# Substitutions in a nanobody against a Rummeliibacillus VOC family protein

The target was a VOC family protein from Rummeliibacillus.

Target sequence: MHLLSSVSVLLVSDIELARLFYQTVLSCHEVDGILFRRDCGLAIKLVQAEKIEDVKPNRNLWNVFSYVEDEERLDKLFHEAKAHGALFAYYPKIREIGDEKLKEFAIRDLDGYLIGFGLAIER

Starting nanobody, numbered sequentially along the chain: QVQLVESGGGLVQAEGSLRLSCLVSGDISNVIAMGWYRQAPGKQREFVARILLNGSTRYADSVRGRFTISKDNSKKTLYLQMGSLQPEDTAVYYCRLYRSGSYWGQGTQVTVSS

This is the structural model for those sequences.
């Protein structure tokens, strides 16, 4: 594996359970302790919390946001996650940021981490 | 959609044994794990045990060696075998199903007398 970007580190309450979640719900592949999904640029390192109270996901903000290459890939990712039983914080929608439009959706993992996926579309 | 019904609670003497059952009904596709939690009066709900689809188990330190979690996929039932029970194990025990969010049962009372 050739890593050219950053890895998101998540502190989790049960690392075996979290690993299973990302491998099944998001179809991630694990290489050298990092969970990958290349078609959406997702790269996650899980760390087992010694104390469960230390697991503090952001409330209603992304803990991870992955940019996808195009709309077709985003829609495929959405449908795959839905088929695997993901808990959606929101379904695909258009969000305007100044003069730009972003198509995005988000899911929550078992610890409540908000994982967003999206792409910039025409201005 | 999914319902979880616990049973098997009751009053038992210290050092006794009890087996809890959790019957799962509804759509269980995409379930990745099942587990047990408990809540004593005035305390927060705490983790007891969980079992993954592949059978891997994890236990809270306070119950390790005394409790055994298991499942019977054909009966869609999760079990908690509790041995060497102590008054500190007195609580309402809840079944949990891990899918992507939390599904909880109604709870079953376990009371351990001294």
């Amino acid at each position: 594996m050739h890593l050219l970007s950053s890895v998101s580190v998540l502190l989790v309450s049960d690392i075996e359970l979290a690993r299973l979640f990302y491998q099944t719900v998001l179809s991630c592949h694990e290489v050298d302790g990092i969970l990958f999904r290349r078609d959406c640029g997702l790269a996650i390192k899980l760390v087992q919390a010694e104390k469960i109270e230390d697991v503090k996901p952001n409330r209603n903000l992304w803990n991870v946001f992955s940019y996808v290459e195009d709309e077709e890939r985003l829609d495929k990712l959405f449908h795959e996650a839905k088929a695997h039983g993901a808990l959606f914080a929101y379904y695909p929608k258009i969000r305007e940021i100044g003069d730009e439009k972003l198509k995005e959706f988000a899911i929550r993992d078992l610890d409540g981490y908000l994982i967003g996926f999206g792409l910039a579309i025409e201005r | 959609q999914v319902q979880l019904v616990e049973s098997g609670g009751g009053l038992v003497q210290a050092e006794g044994s009890l087996r809890l059952s959790c019957l799962v009904s509804g759509d269980i596709s995409n379930v990745i794990a099942m587990g047990w939690y408990r809540q004593a009066p005035g305390k927060q709900r705490e983790f007891v045990a969980r079992i993954l689809l592949n059978g891997s188990t994890r236990y809270a330190d306070s119950v390790r060696g005394r409790f055994t979690i298991s499942k019977d996929n054909s009966k869609k039932t999760l079990y908690l075998q509790m041995g060497s029970l102590q008054p500190e194990d007195t609580a309402v025990y809840y079944c949990r199903l891990y899918r992507s969010g939390s599904y909880w049962g109604q709870g079953t009372q376990v009371t351990v007398s001294s």

Nothing here was measured, and every structure and effect on binding is a computer prediction.

## Round 1: Arg58Gly

Arg58, in the nanobody's CDR2 loop, formed a salt bridge with the target's Asp14 and a hydrogen bond with its Gln48. Replacing it with glycine was predicted to weaken binding greatly. The variant had no reliable docked structure, and the starting design remained the incumbent, the best so far. Removing a positive charge beside an acidic target residue was a likely cause, though glycine may also have loosened the backbone.

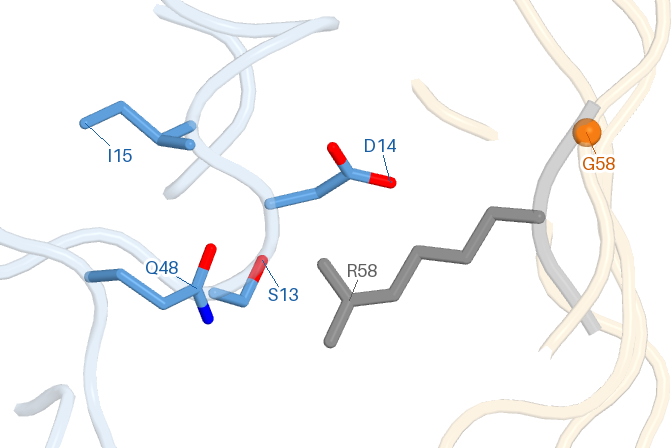
Arg58Gly near the target's Ser13, Asp14, Ile15 and Gln48, with the old side chain gray, the new residue orange and the target's residues blue. Here and below, any dashes link polar atoms that lie close in one sampled model; the description keeps to bonds found in a majority of the models.

## Round 2: Ser100Leu

In CDR3, Ser100 hydrogen-bonded to the backbone of the target's Gly85 and Leu87 and lay against Ala86 and Leu87. Leucine here was strongly disfavored by the calculation and was not kept. The model could not place the nanobody with confidence. Leucine has no hydroxyl to offer, and it was probably too bulky for a position so near the target's main chain.

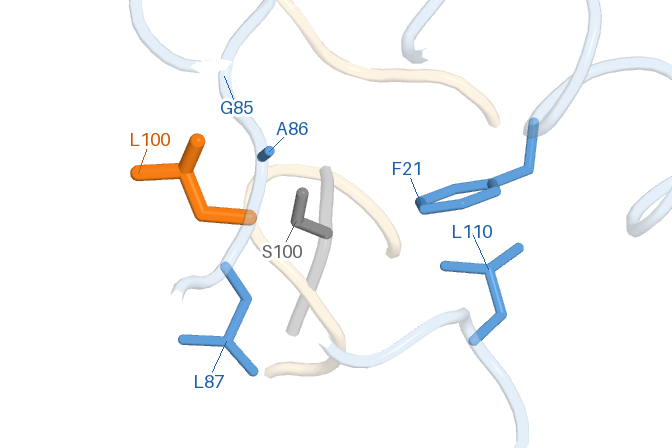
Ser100Leu beside the target's Phe21, Gly85, Ala86, Leu87 and Leu110.

## Round 3: Ile32Leu

Ile32, in CDR1, rested on a hydrophobic patch formed by the target's helical residues Leu17, Leu20 and Phe21. With leucine in its place, the nanobody was predicted to bind more tightly, and this variant became the incumbent. Leu32 kept Leu20 and Phe21 but exchanged Leu17 for Thr24. The two side chains are isomers, so the gain presumably came from shape: leucine branches one carbon farther from the backbone, which may have suited this stretch of helix.

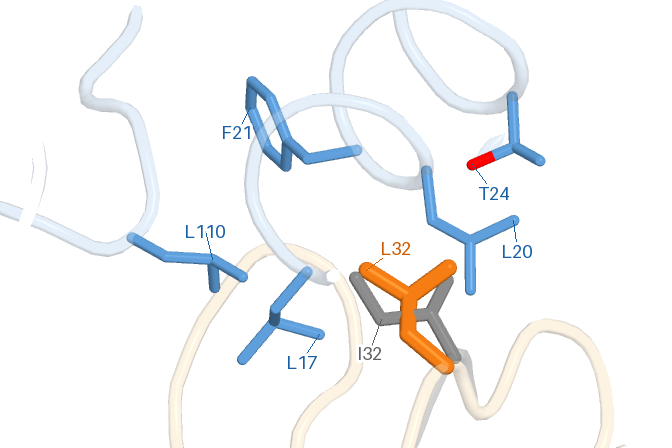
Ile32Leu among the target's Leu17, Leu20, Phe21, Thr24 and Leu110.

## Round 4: Ser100Gly

In the new incumbent, Ser100 touched the target's Phe21, Val25 and Ala86 and hydrogen-bonded to the backbone of Gly85, Ala86 and Leu87. The calculation favored glycine, which was carried forward alongside Leu32. Gly100 made a main-chain hydrogen bond with the target's Gly85, and the nanobody's Asn30 gained one to the backbone of the target's Ala83. Giving up serine's contacts may have paid off because glycine takes little room and can adopt backbone angles that strain other residues.

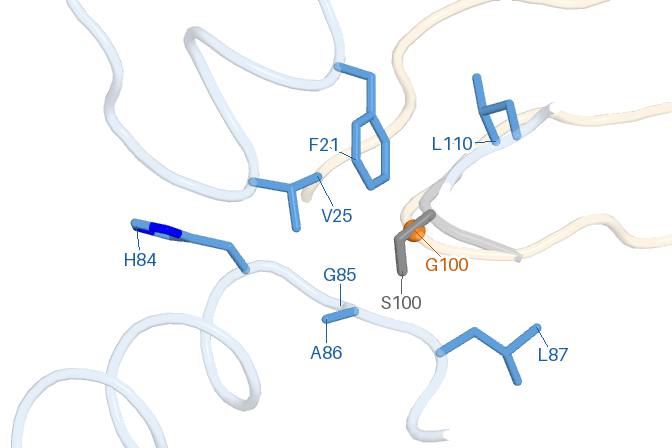
Ser100Gly with the target's Phe21, Val25, His84 through Leu87, and Leu110.

## Round 5: Arg99Lys

The neighboring CDR3 residue, Arg99, only grazed the target's Gly85 and Leu110. Lysine left predicted binding about the same, so the incumbent stood. Lys99 still brushed Gly85, while the nanobody's Leu32 lost its contact with the target's Thr24. Exchanging one long, positive side chain for another apparently mattered little at such a lightly engaged position.

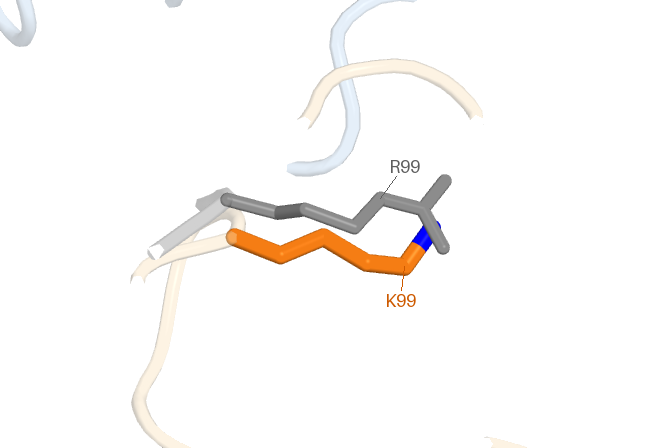
Arg99Lys, with no target residue near enough to be drawn.

## Round 6: Tyr98Phe

Tyr98, also in CDR3, lay against the target's Leu17 and Leu110. The calculation had no real preference between it and phenylalanine, and tyrosine stayed. Phe98 touched the same two leucines. Since the substitution removed only a hydroxyl, the aromatic ring seemed to be the useful part.

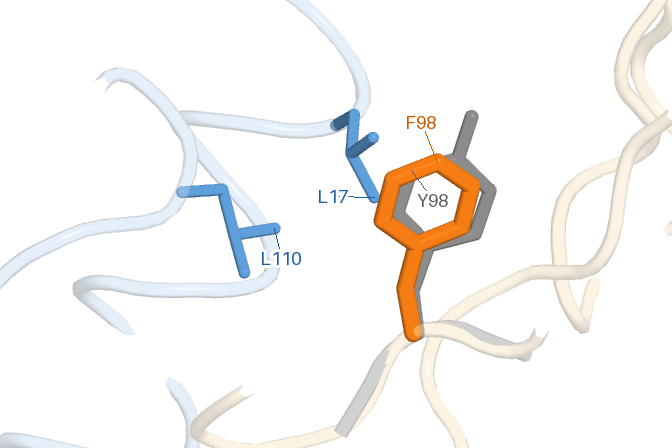
Tyr98Phe against the target's Leu17 and Leu110.

## Round 7: Leu52Phe

Leu52, in CDR2, sat against Glu16 and Leu17 on the target's helix. The phenylalanine variant was predicted to bind far more weakly and was dropped. No dependable arrangement of the complex emerged. Both residues are hydrophobic, so the likelier problem was fitting a larger, rigid ring into the space that leucine occupied.

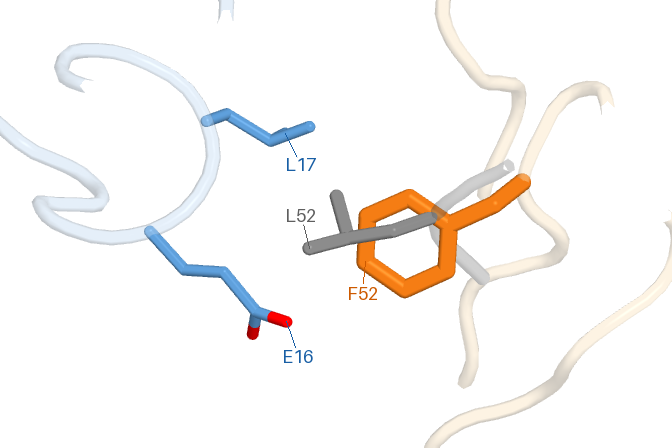
Leu52Phe next to the target's Glu16 and Leu17.

## Round 8: Arg50Tyr

From CDR2, Arg50 formed salt bridges with both Asp14 and Glu16 of the target. Tyrosine was predicted to weaken binding severely, and arginine was retained. The model found no convincing way to dock the variant. Arginine's broad, charged tip can serve two carboxylates at once, and a neutral phenol probably left this acidic pair without a suitable partner.

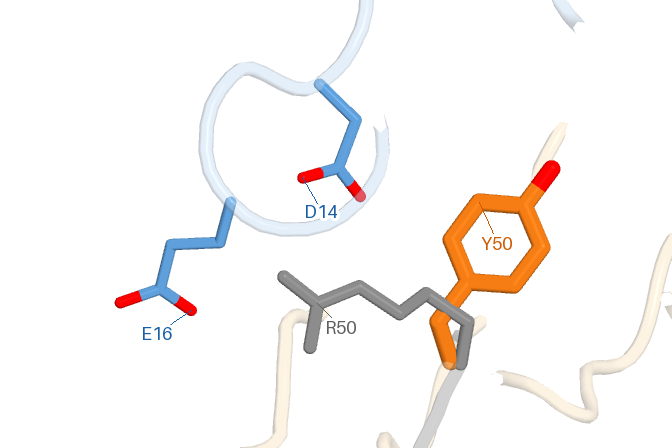
Arg50Tyr near the target's Asp14 and Glu16, with the variant laid onto the earlier design's pose.

## Round 9: Leu32Val

Leu32 covered the target's Leu20, Phe21 and Thr24. Shortening it to valine was heavily disfavored by the calculation, leaving the incumbent in place. Val32 only skimmed Leu17, Leu20 and Thr24, and a new contact between the nanobody's Leu52 and the target's Leu20 did not compensate. Valine branches like the original isoleucine but is a carbon smaller, which suggested that this position needed reach as well as hydrophobicity.

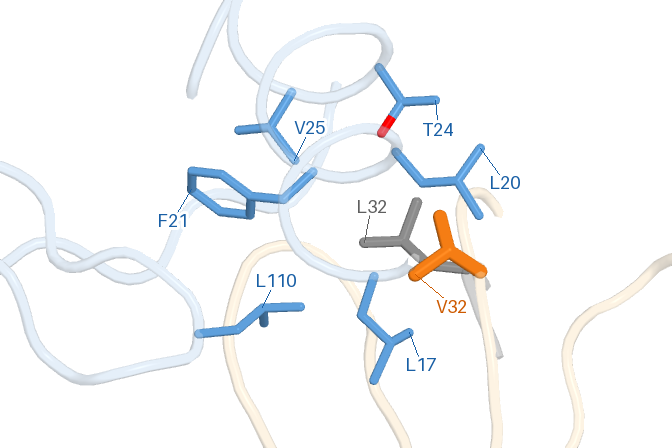
Leu32Val facing the target's Leu17, Leu20, Phe21, Thr24, Val25 and Leu110.

## Round 10: Leu32Asn

The same leucine, with its contacts to the target's Leu20, Phe21 and Thr24, was next changed to asparagine. Much weaker binding was predicted, and the substitution was discarded. The nanobody docked in a different orientation, with Asn32 making only glancing contact with the target's Leu110. Asparagine resembles leucine in outline, but its amide is costly to bury without hydrogen-bond partners, and the largely nonpolar patch probably offered too few.

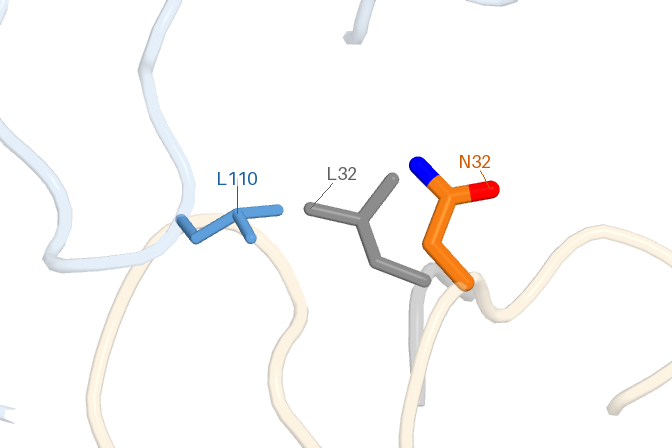
Leu32Asn near the target's Leu110, with the old binder laid onto the new pose.

## Round 11: Arg58Lys

In the incumbent, Arg58 formed a salt bridge with the target's Asp14 and a hydrogen bond to the backbone of Ser13. Lysine made essentially no difference to predicted binding and was not adopted. Lys58 kept the bond to Ser13 but lacked the salt bridge. Set beside the glycine result, this suggested that a long, positive side chain in the vicinity mattered more than a precise pairing with Asp14.

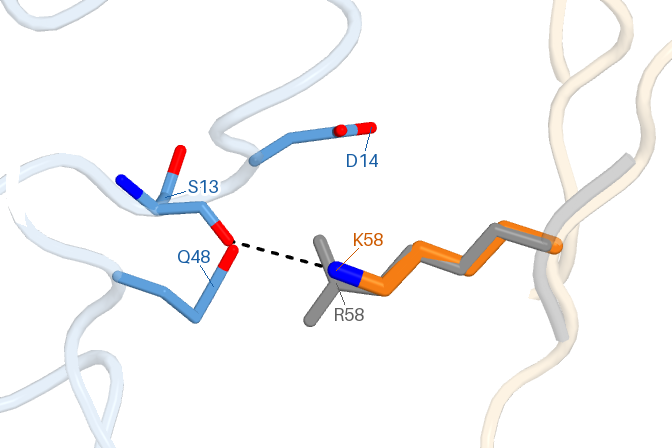
Arg58Lys beside the target's Ser13, Asp14 and Gln48.

## Round 12: Gly100Tyr

Gly100 was linked to the target's Gly85 by a main-chain hydrogen bond. The calculation strongly disfavored tyrosine here, so glycine remained. The nanobody shifted, and Tyr100 made only marginal contact with the target's Thr24 and His84. In CDR1, Asn30 lost its hold on the target's Ala83 and His84, and Leu32 came away from Phe21. The ring apparently could not be accommodated without disturbing a neighboring loop.

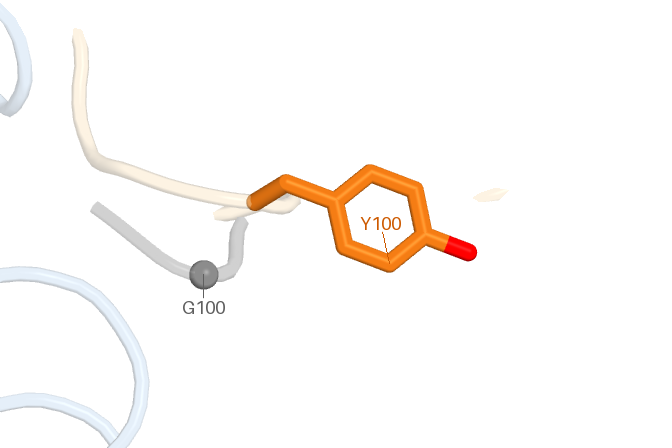
Gly100Tyr, with the old binder laid onto the new pose and no target residue close enough to be drawn.

## Round 13: Gly100Ala

Alanine added just a methyl group to Gly100, the main-chain partner of the target's Gly85. This variant was predicted to bind more weakly, though the loss was smaller than with tyrosine, and it was set aside. Ala100 nestled against the target's Phe21 and Ala86, but the hydrogen bond to Gly85 was gone. Even a methyl group may have been enough to spoil the close approach of the two backbones.

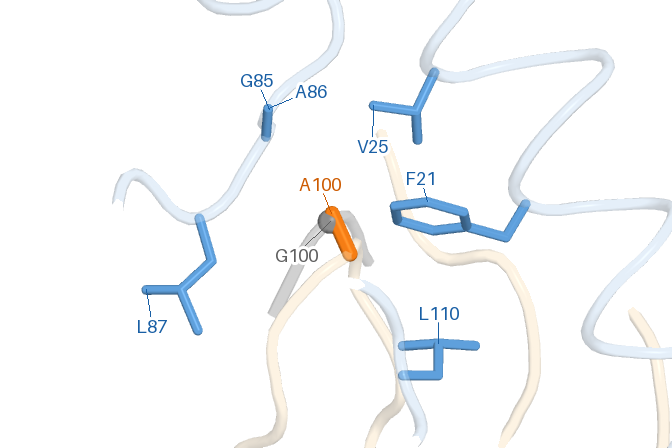
Gly100Ala among the target's Phe21, Val25, Gly85, Ala86, Leu87 and Leu110.

## Round 14: Gly101Arg

One position along CDR3, Gly101 had only faint contact with the target's Gly85, Leu87 and Leu110. Arginine was predicted to strengthen binding, and it joined Leu32 and Gly100 in the incumbent. Arg101 lay against the target's Leu87 and made a main-chain hydrogen bond with Gly85, while Gly100 now bonded to the backbone of His84. The nanobody's Asn30 lost its bond to the target's Ala83. Arg101 formed no salt bridge, so the gain plausibly came from its long side chain covering Leu87 and from better backbone pairing.

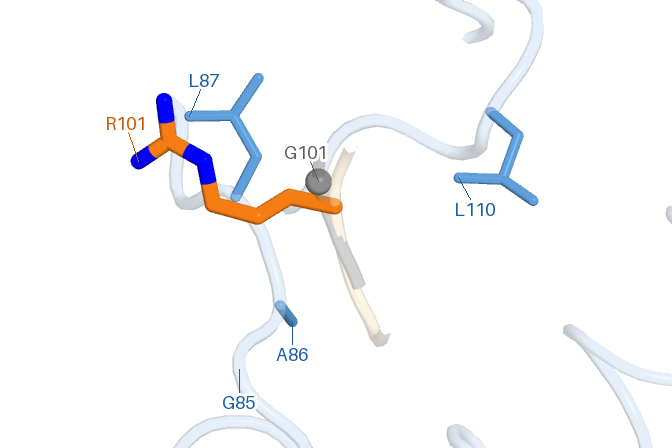
Gly101Arg alongside the target's Gly85, Ala86, Leu87 and Leu110.

## Round 15: Arg58Lys

Lysine was tried at position 58 in the updated incumbent, where arginine both leaned on the target's Asp14 and formed a salt bridge with it. Predicted binding was again about level, and Arg58 stayed. Lys58 made only light contact with the target's Ser13, Asp14 and Gln48. Those contacts alone did not explain the tie, though attraction between opposite charges can persist without a direct bridge.

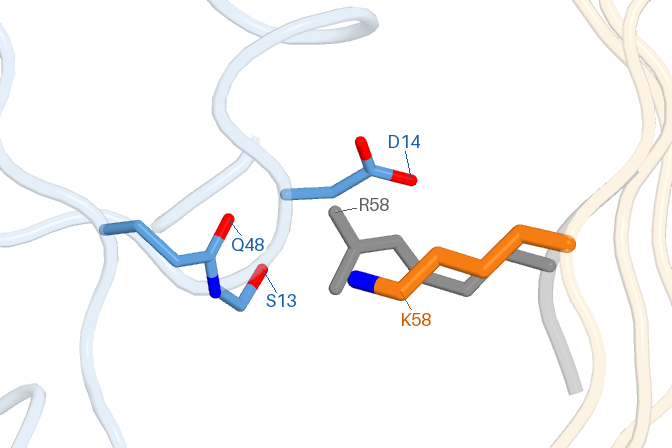
Arg58Lys in the Arg101 design, near the target's Ser13, Asp14 and Gln48.

## Round 16: Leu32Asn

Asparagine was also revisited at position 32, where leucine now contacted the target's Phe21 and Thr24. The variant was predicted to bind much more weakly and was not kept. Asn32 touched the target's Leu20 instead, and the nanobody's Tyr98 picked up Phe21. However, Asn30 and Gly100 both lost their interactions with the target's His84. A polar group again seemed a poor match for the helical patch, with effects that spread into CDR3.

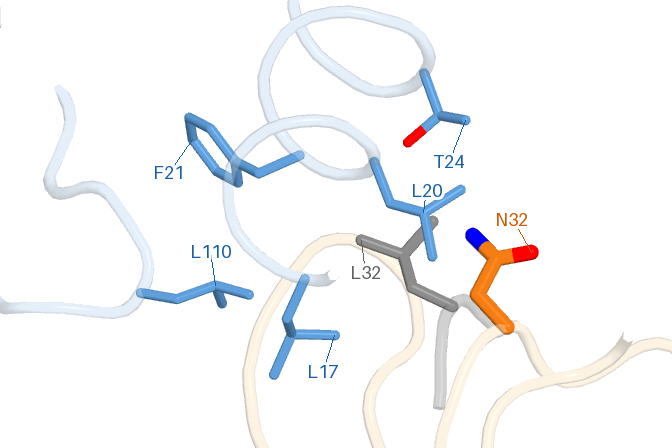
Leu32Asn in the Arg101 design, facing the target's Leu17, Leu20, Phe21, Thr24 and Leu110.

## Round 17: Arg58Tyr

Arg58, still resting on the target's Asp14 and salt-bridged to it, was changed to tyrosine. A large drop in binding was predicted, so the incumbent was unchanged. The variant could not be docked reliably. Both neutral replacements, small glycine and large tyrosine, had fared badly while lysine held level, pointing to positive charge as the likely requirement.

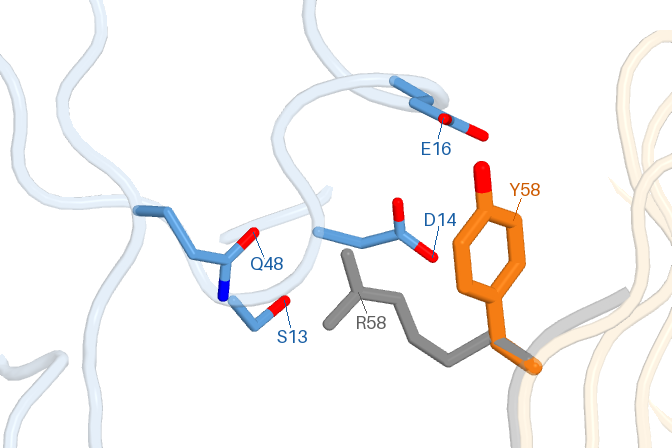
Arg58Tyr near the target's Ser13, Asp14, Glu16 and Gln48, with the variant laid onto the earlier design's pose.

## Round 18: Gly100Arg

Gly100, now hydrogen-bonded to the main chain of the target's His84, was replaced with arginine. The calculation came out strongly against this substitution, and glycine was kept. The model gave no trustworthy structure for the complex. The residue that had been favored at position 101 probably found no room at 100, in keeping with the results for leucine and tyrosine.

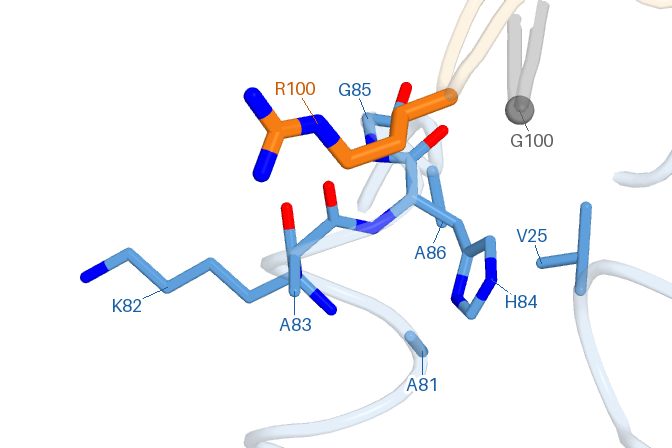
Gly100Arg near the target's Val25 and Ala81 through Ala86, with the variant laid onto the earlier design's pose.

## The best design

The best design came from round 14 and combined Ile32Leu, Ser100Gly and Gly101Arg. It was predicted to bind far more tightly than the starting nanobody, with a confidently modelled interface.

Final sequence: QVQLVESGGGLVQAEGSLRLSCLVSGDISNVLAMGWYRQAPGKQREFVARILLNGSTRYADSVRGRFTISKDNSKKTLYLQMGSLQPEDTAVYYCRLYRGRSYWGQGTQVTVSS

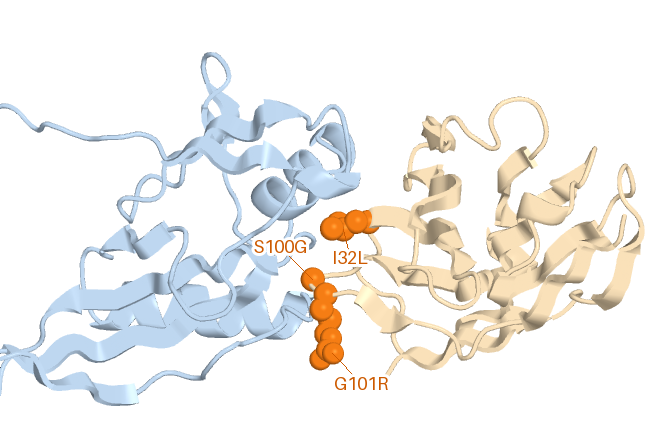
The whole final complex, with the target pale blue, the nanobody pale orange and the side chains that differ from the start shown as orange spheres.

## What this target wants from a binder

At the target's acidic Asp14 and Glu16, the predictions favored positive charge: arginine at nanobody position 50, and arginine or lysine at 58. Every neutral replacement tried was strongly disfavored. The nanobody's Ser56 added a hydrogen bond to Glu16 but was never varied.

Along the target's helix from Leu17 to Thr24, the predictions favored well-fitted hydrophobic side chains. Leucine did best at nanobody position 32, where shorter valine and polar asparagine were costly. Leucine was much preferred to phenylalanine at 52, and either tyrosine or phenylalanine served at 98, against the target's Leu17 and Leu110.

From the target's Ala83 to Leu87, the predictions favored close backbone contact. Nanobody residues 99, 100 and 101 hydrogen-bonded to the main chain of Ala83, His84 and Gly85, respectively. Glycine beat every alternative tried at 100, where bulk was especially disfavored, while arginine improved on glycine at 101, where a long side chain could lie against the target's Leu87.